Swapping side chains on a minibinder for a Paenibacillus DinB-like protein

The starting design was a helical minibinder of 63 residues, modelled with its first two helices against a DinB-like domain-containing protein from Paenibacillus.

Target: MVKFQDIIPYMDNVRQQLMNVLDSFGPEEKELREKPEGWTVTEVVEHISKLEGMILYQLKNAMLTEFIGPSEPLDEKKTDVMDILKSSGIIGQKIEAPEQARPSGTISYEEAIQKLEDMRAATKAFLPKLTERNTNELLFPHPFGFELNANQWAHFIAIHESTHIRQLQRIREANL

Starting binder: MQTLEEVKKSVKRDVLAVKKKDPKNYGEMYYVFMFAAYYLEANGFSEEEIQELKDYYQEVLAQ

Structure prediction before any mutation:
Amino acid sequence: MVKFQDIIPYMDNVRQQLMNVLDSFGPEEKELREKPEGWTVTEVVEHISKLEGMILYQLKNAMLTEFIGPSEPLDEKKTDVMDILKSSGIIGQKIEAPEQARPSGTISYEEAIQKLEDMRAATKAFLPKLTERNTNELLFPHPFGFELNANQWAHFIAIHESTHIRQLQRIREANL
Amino acid sequence: MQTLEEVKKSVKRDVLAVKKKDPKNYGEMYYVFMFAAYYLEANGFSEEEIQELKDYYQEVLAQ
């Protein structure tokens, strides 16, 4: 079970795996796709940073405003999002990305990597602030019809990145 | 870069697509809005413009 103090180490581990997969693509291979209608390597990287940025934006705005949730406290150890994802029965289901979640197709691989790194630095600077308040009651909807607290959303950043590592592996395999 | 009006148009399209699939999936509709709001913030749109998007999203949600 992932605890809140484990989130940053977990993010680092997932990021190392992401960079290992990205390193398998040479300089001329950043525009490869699994299928003609799919995203390129560069576009996948851009999308990863967009989701992290949206989650951080949501968390920052909630923490900047007074949020008064239910009076009954949630278990602070409920940081691990995998229990909810598994019990919902929707692991592996696909959600169509809304327009603004899709990669723009207008930035270079180097720009996409820089955005990814800059966003992670902002996330790491912010996450400790979640321990300064009772964030168990700070709930936001997930597209699969359940709500996650702020700590679970922080964990989901890494889970989402992990799903795109598998996507990149498929791009690699499709272009051997 | 999309304009505010282009972002509003895409939010309406995407929210209505979610409603067609599952009219009670307010979480996915909120997700459409949150990505659009983040897009505006990340591209330097004003707080007033982001509030305009939020108001429009609420109108679309009520349809």

Binder helix 2 lay across a target helix bearing Met54 and Tyr57, also reaching target Pro98, Pro141 and Pro143. Binder helix 1 made mostly polar contacts with target Glu99 and Gln100. All structures and changes in binding here were computed, not measured. Each design was compared with the baseline, meaning the best design up to that point, and every swap refers to the binder.

Binding by the Y30M+F35H design was predicted to trail the baseline badly. Binder Tyr30 had rested on target Pro141, while binder Phe35 had nestled among target Lys50, Leu51, Met54, Pro98, Gln100 and Ala101. The variant had no reliable placement. Polar histidine may have suited that largely greasy pocket poorly, though losing the tyrosine ring could also have mattered.

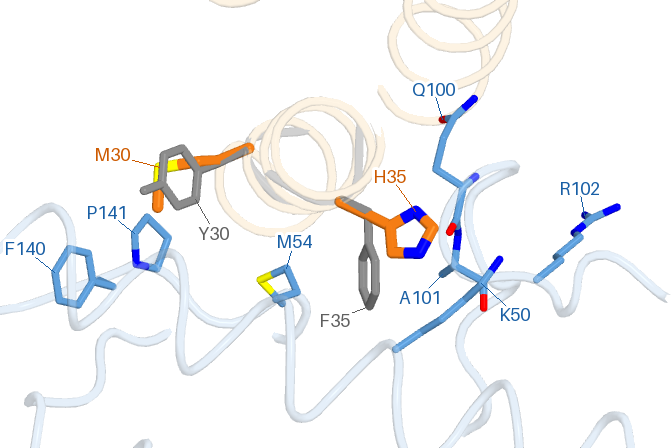
F35H and Y30M laid onto the baseline pose near target Met54, Gln100 and Pro141, with old side chains gray, new ones orange and target residues blue. The close-ups each come from a single predicted structure, whose polar contacts are dashed; the text follows the consensus of the predictions, so the two can differ.

With F35N+E41V, predicted affinity dropped sharply. These helix 2 swaps put a small amide in the Phe35 pocket and shortened binder Glu41, which had leaned on target Tyr57. No dependable complex emerged. I suspected the asparagine, which offered little nonpolar surface to target Met54 and Pro98.

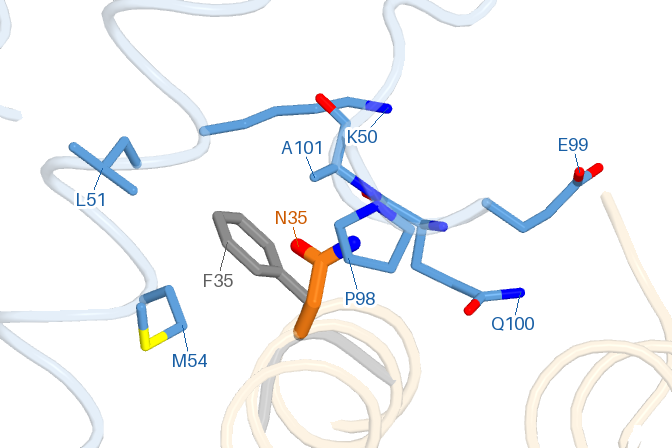
F35N laid onto the baseline pose among target Leu51, Met54, Pro98 and Gln100.

R13Y+I50V came out as a probably much looser binder. Binder Arg13 on helix 1 had formed a salt bridge with target Glu99, and binder Ile50 on helix 3 had only grazed target Tyr57. Tyrosine could not supply the positive charge, but without a trustworthy pose the cause stayed open.

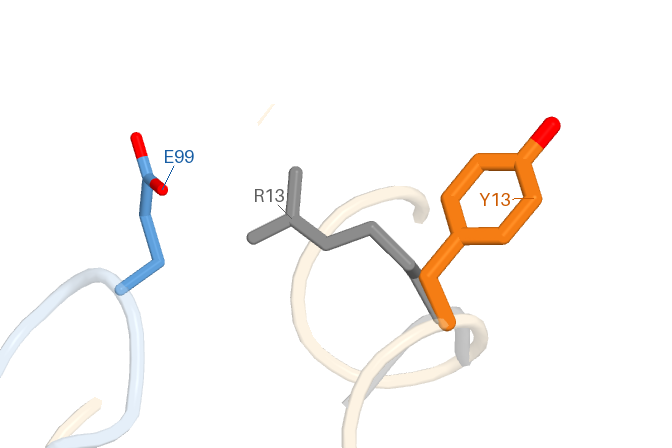
R13Y laid onto the baseline pose beside target Glu99.

In the S10T+Y39Q design, computed recognition of the target was far poorer. Binder Ser10 had touched target Glu99 and hydrogen-bonded to Gln100, which binder Tyr39 also leaned on. The variant found no convincing fit. Threonine kept the hydroxyl, so its extra methyl or the missing tyrosine ring may have disturbed the fit around Gln100.

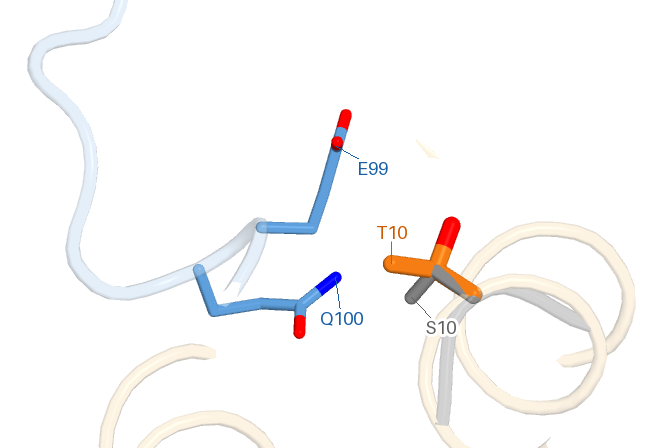
S10T laid onto the baseline pose next to target Glu99 and Gln100.

According to the structural model, F35I+I50V left binding about unchanged, so the baseline stayed. Binder Ile35 held on to target Met54, Pro98, Gln100 and Ala101 but fell short of Lys50 and Leu51. Binder Tyr31 also lost target Leu51, binder Tyr30 picked up target Ile68, and Val50 still just brushed Tyr57. Apparently the pocket could accept a nonaromatic hydrophobe. Since I50V was tolerated here, R13Y became the likelier cause of that earlier loss.

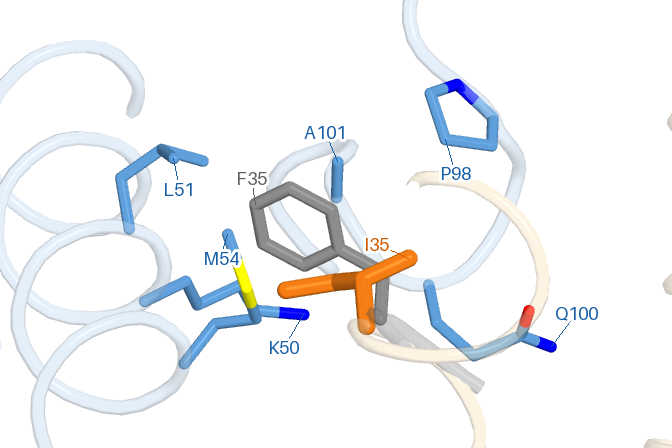
F35I among target Lys50, Leu51, Met54, Pro98, Gln100 and Ala101.

Honestly, S10F+D14I looked like a big step backward in the prediction. Binder Ser10 had hydrogen-bonded to target Gln100, and binder Asp14 to the backbone of Glu99. Neither hydrophobic replacement could make such a bond, which may explain why the binder no longer settled into a credible position.

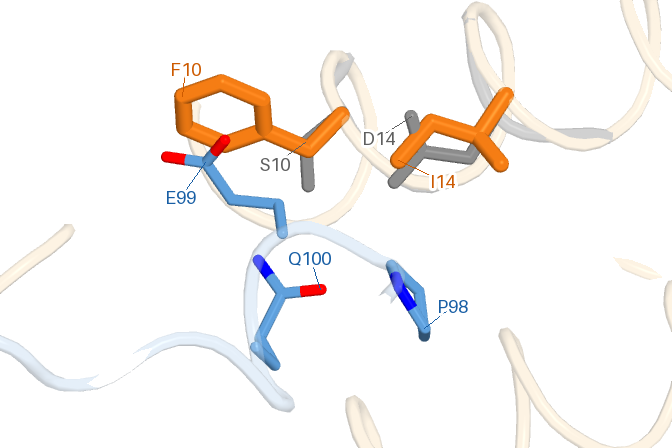
D14I and S10F laid onto the baseline pose by target Pro98, Glu99 and Gln100.

Modelled binding by S10M+F35D fell far short of the baseline, with no reliable docking. Methionine removed the binder hydroxyl that had bonded to target Gln100, and aspartate brought a charge into the pocket by target Met54. Burying a carboxylate is usually costly, though either swap could have done the damage.

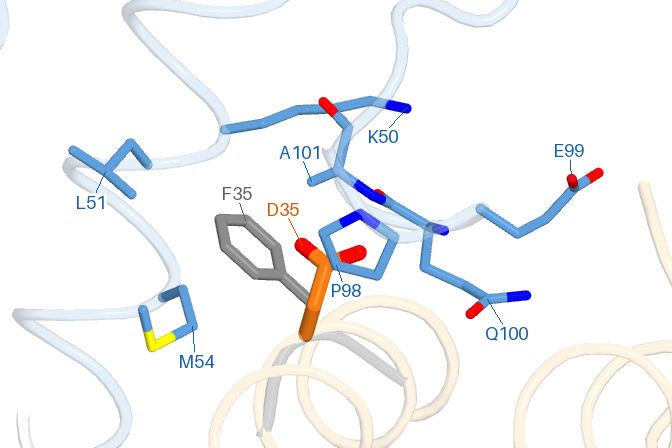
F35D laid onto the baseline pose among target Leu51, Met54, Pro98 and Ala101.

With R13Q+N25R, affinity was expected to stay roughly put, and the baseline was kept. The salt bridge from binder Arg13 to target Glu99 disappeared, as did the hydrogen bond from binder loop residue Asn25 to the backbone of target Pro143. Neither replacement made a lasting contact, so both interactions seemed dispensable. That suggested the trouble with R13Y lay in the tyrosine itself more than in the lost charge.

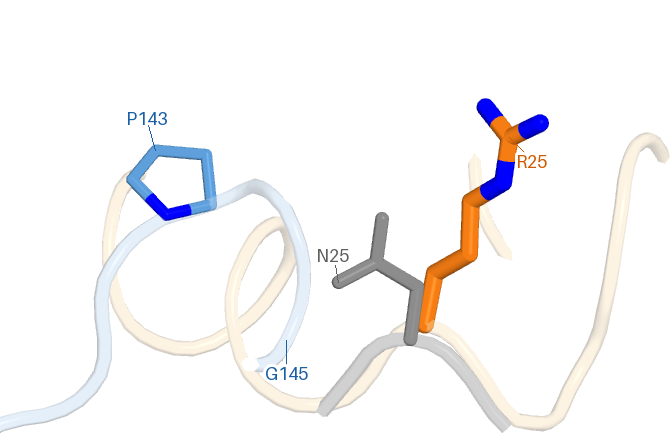
N25R near target Pro143 and Gly145.

V32L+Y38E was predicted to be much looser. Binder Val32 had sat on target Pro98, and binder Tyr38 had covered target Lys50, Gly53, Met54 and Tyr57. The new arrangement was too uncertain to read. Glycine leaves a shallow space on a helix that a flat ring can fill, and glutamate probably made a poor substitute, although the larger leucine may have contributed.

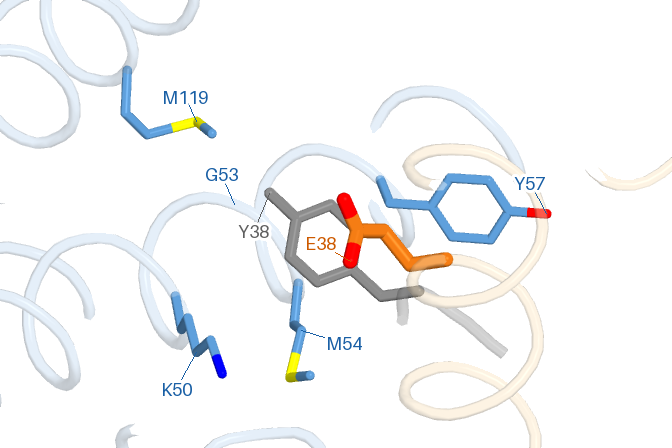
Y38E by target Lys50, Gly53, Met54 and Tyr57.

In D14N+M34N, predicted recognition was poorer than in the baseline. Binder Met34 had spanned target Met54, Tyr57 and Gln58, whereas Asn34 kept Met54 and hydrogen-bonded to Gln58 but lost Tyr57. Binder Asn14 only skimmed target Glu99, giving up the backbone bond. Binder Ser10 traded packing on Glu99 for a hydrogen bond, and Val32 came off target Pro98. The new polar contacts apparently did not repay those losses.

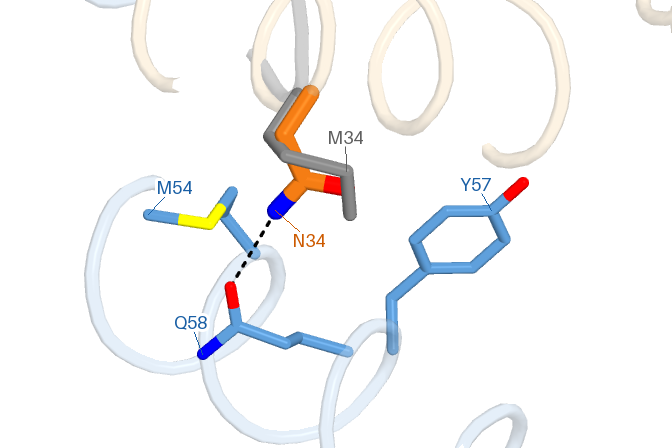
M34N against target Met54, Tyr57 and Gln58.

The model had D14E+E41N increasing binding, and this became the new baseline. Binder Glu14, one carbon longer than aspartate, kept the bond to the target Glu99 backbone, packed against Pro98 and Glu99, and reached Arg102 to form a salt bridge. That came with a like charge nearby, on Glu99. Binder Asn41 still rested on target Tyr57, while Asn25 lost its bond to Pro143. The extra reach looked like the best explanation, but neither swap was tried alone.

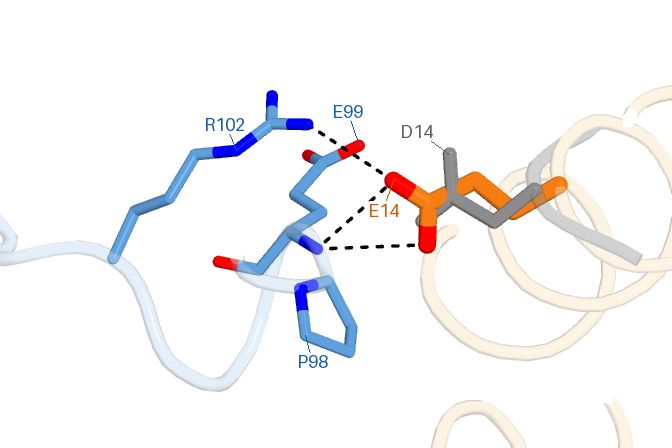
D14E with target Pro98, Glu99 and Arg102.

V7N+S10D looked like a serious setback for predicted binding. On binder helix 1, Val7 had been at the very edge of target Gln100 and Ser10 had hydrogen-bonded to it. No believable pose remained. Aspartate may have crowded in another negative charge near target Glu99 and binder Glu14.

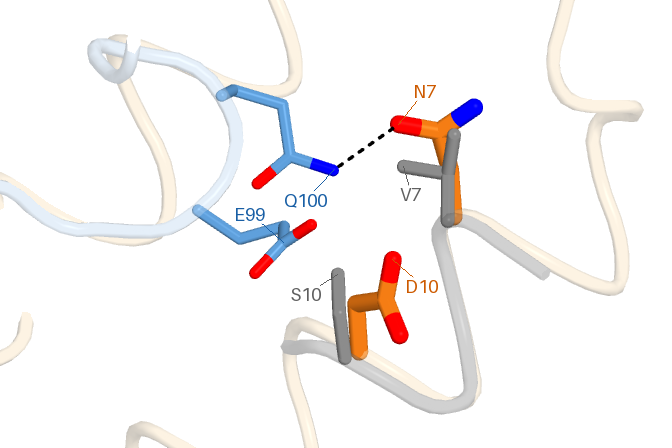
S10D and V7N near target Glu99 and Gln100.

Computed binding by Y26W+M34L lagged behind the baseline. At the start of binder helix 2, Trp26 reached target Pro141, where tyrosine had made no lasting contact. Binder Leu34 retained the methionine's contacts with target Met54 and Tyr57 and added Gln58. So the design touched more of the target yet fared worse, which the contacts did not explain.

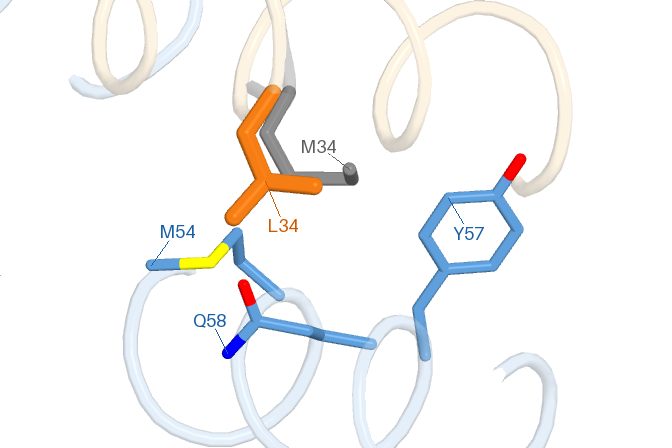
M34L against target Met54, Tyr57 and Gln58.

With E28I+A37F, expected affinity fell steeply. Binder Ile28 sat on target Pro143 as glutamate had, and binder Phe37 pressed against target Tyr57, which alanine had scarcely reached. Meanwhile binder Met34 lost Tyr57, and Glu14 stopped packing on target Glu99. The big ring may have pushed its neighbors out of position, though its effect was not separated from that of E28I.

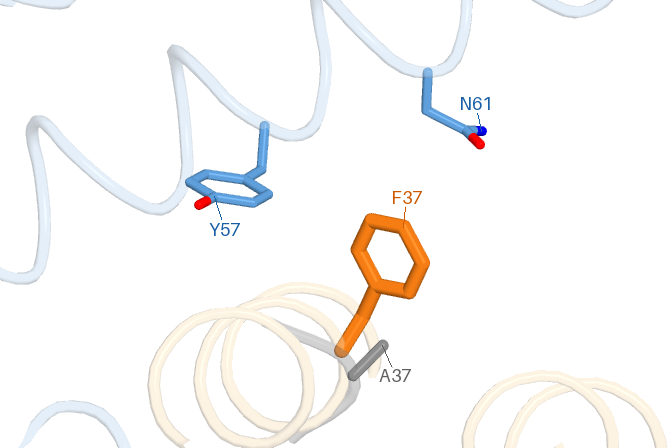
A37F beside target Tyr57 and Asn61.

E14F+Y30D came back as likely far looser, with no dependable binding pose. Phenylalanine could preserve neither binder Glu14's salt bridge to target Arg102 nor its bond to the Glu99 backbone. Aspartate put a charge where binder Tyr30 had lain on nonpolar target Pro141. Both were plausible mismatches.

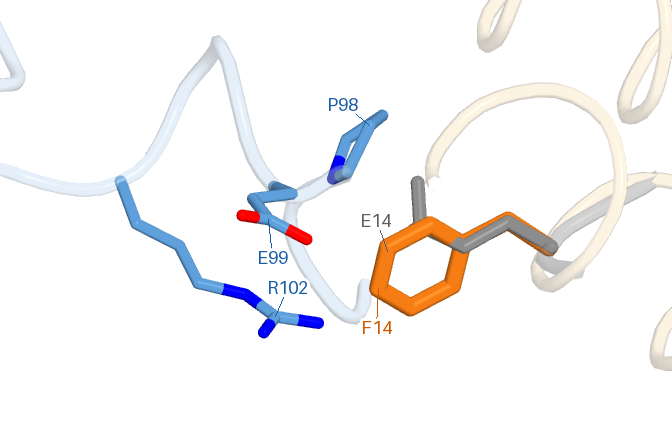
E14F laid onto the baseline pose near target Pro98, Glu99 and Arg102.

In E28H+A37L, modelled recognition about equalled the baseline's, and the swaps were not kept. Binder His28 took over the contact with target Pro143, and binder Leu37, like alanine, only brushed target Tyr57. Both positions seemed to allow some variety, making the earlier loss look specific to isoleucine at 28, phenylalanine at 37, or their pairing.

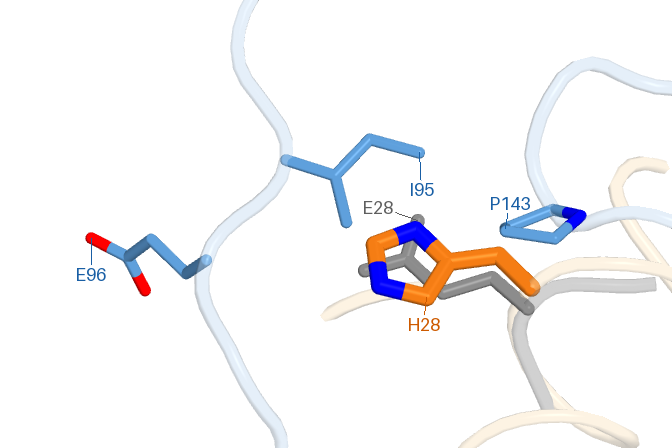
E28H near target Ile95, Glu96 and Pro143.

According to the model, M34R+Y39D greatly decreased binding. Binder Met34 had lain on target Met54 and Tyr57, and binder Tyr39 on target Gln100. The variant could not be placed with any assurance. Both swaps put charges into packing positions, probably at a cost in shedding water.

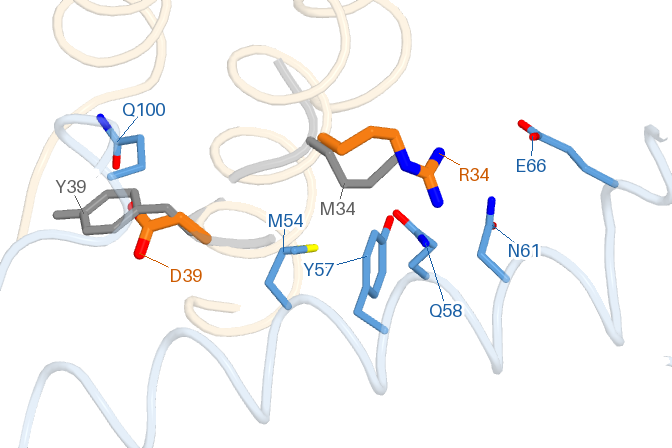
M34R and Y39D with target Met54, Tyr57, Gln58 and Gln100.

K24N+Y26K looked like an improvement in predicted binding and became the baseline. Binder position 24 lay in the loop before helix 2 and position 26 at that helix's start. Neither made a steady contact with the target before or after, so the contacts offered no explanation. An effect on the binder's own turn was possible, but only a guess.

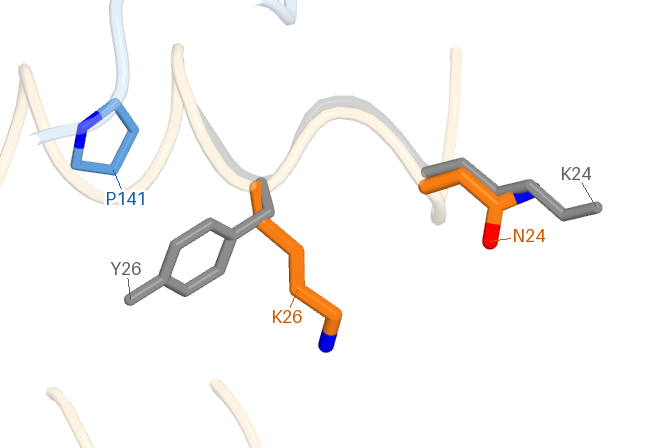
Y26K and K24N, with target Pro141.

Predicted binding by F35L+Y38L was far behind the baseline. Binder Phe35 had filled the pocket by target Leu51, Met54 and Pro98, and binder Tyr38 had covered target Gly53 and its neighbors. With both rings gone, no convincing complex formed. The earlier tolerance of isoleucine at 35 pointed toward Tyr38 as the greater loss, although leucine has a different shape and need not have fitted as well.

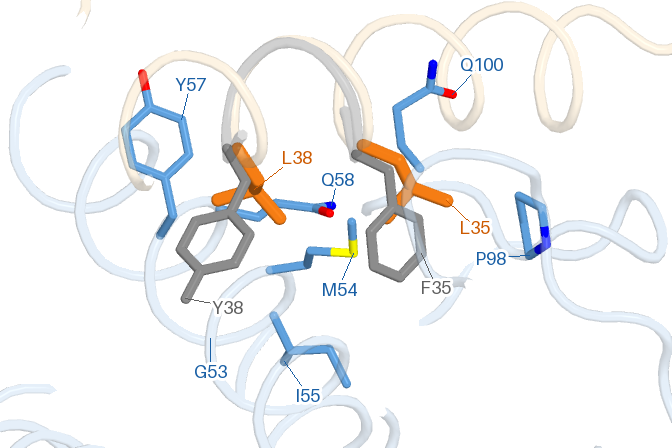
F35L and Y38L by target Gly53, Met54, Tyr57, Pro98 and Gln100.

The best design overall carried D14E+K24N+Y26K+E41N. It was predicted to bind far better than the start, with a confidently modelled interface.

Final binder: MQTLEEVKKSVKREVLAVKKKDPNNKGEMYYVFMFAAYYLNANGFSEEEIQELKDYYQEVLAQ

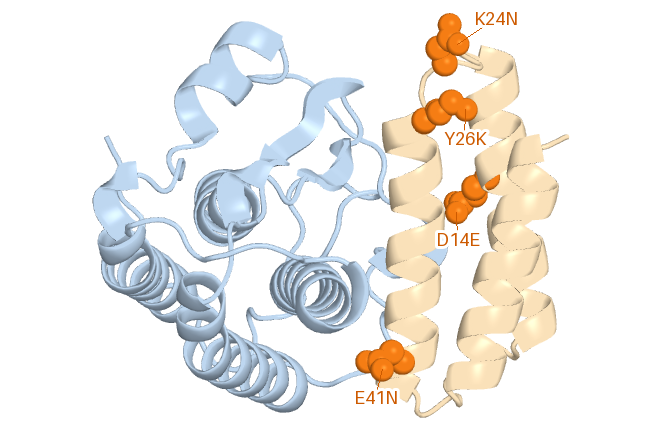
The whole final complex, with the target pale blue, the binder pale orange and side chains that differ from the start as orange spheres.

For this target, the predictions favored a hydrophobic face on binder helix 2 over target Met54, Tyr57 and Pro98. That meant phenylalanine at 35 (isoleucine was tolerated), tyrosine at 38 over target Gly53, methionine at 34, and tyrosines at 30 and 39 against target Pro141 and Gln100. Binder Tyr31, never swapped, also packed on target Met54, Pro98 and Pro143. On helix 1, they favored a small serine at 10 to hydrogen-bond with target Gln100, and glutamate at 14 to reach both the Glu99 backbone and Arg102. Asn24, Lys26 and Asn41 came with predicted gains for unclear reasons, while the contacts of binder Arg13 and Asn25 appeared optional.

The predictions disfavored designs with polar or charged replacements at 34, 35, 38 or 39, anything tried in place of Ser10, hydrophobes at 14, or an added aromatic ring at 13 or 37. Because every swap came with a partner, these preferences were inferences from pairs.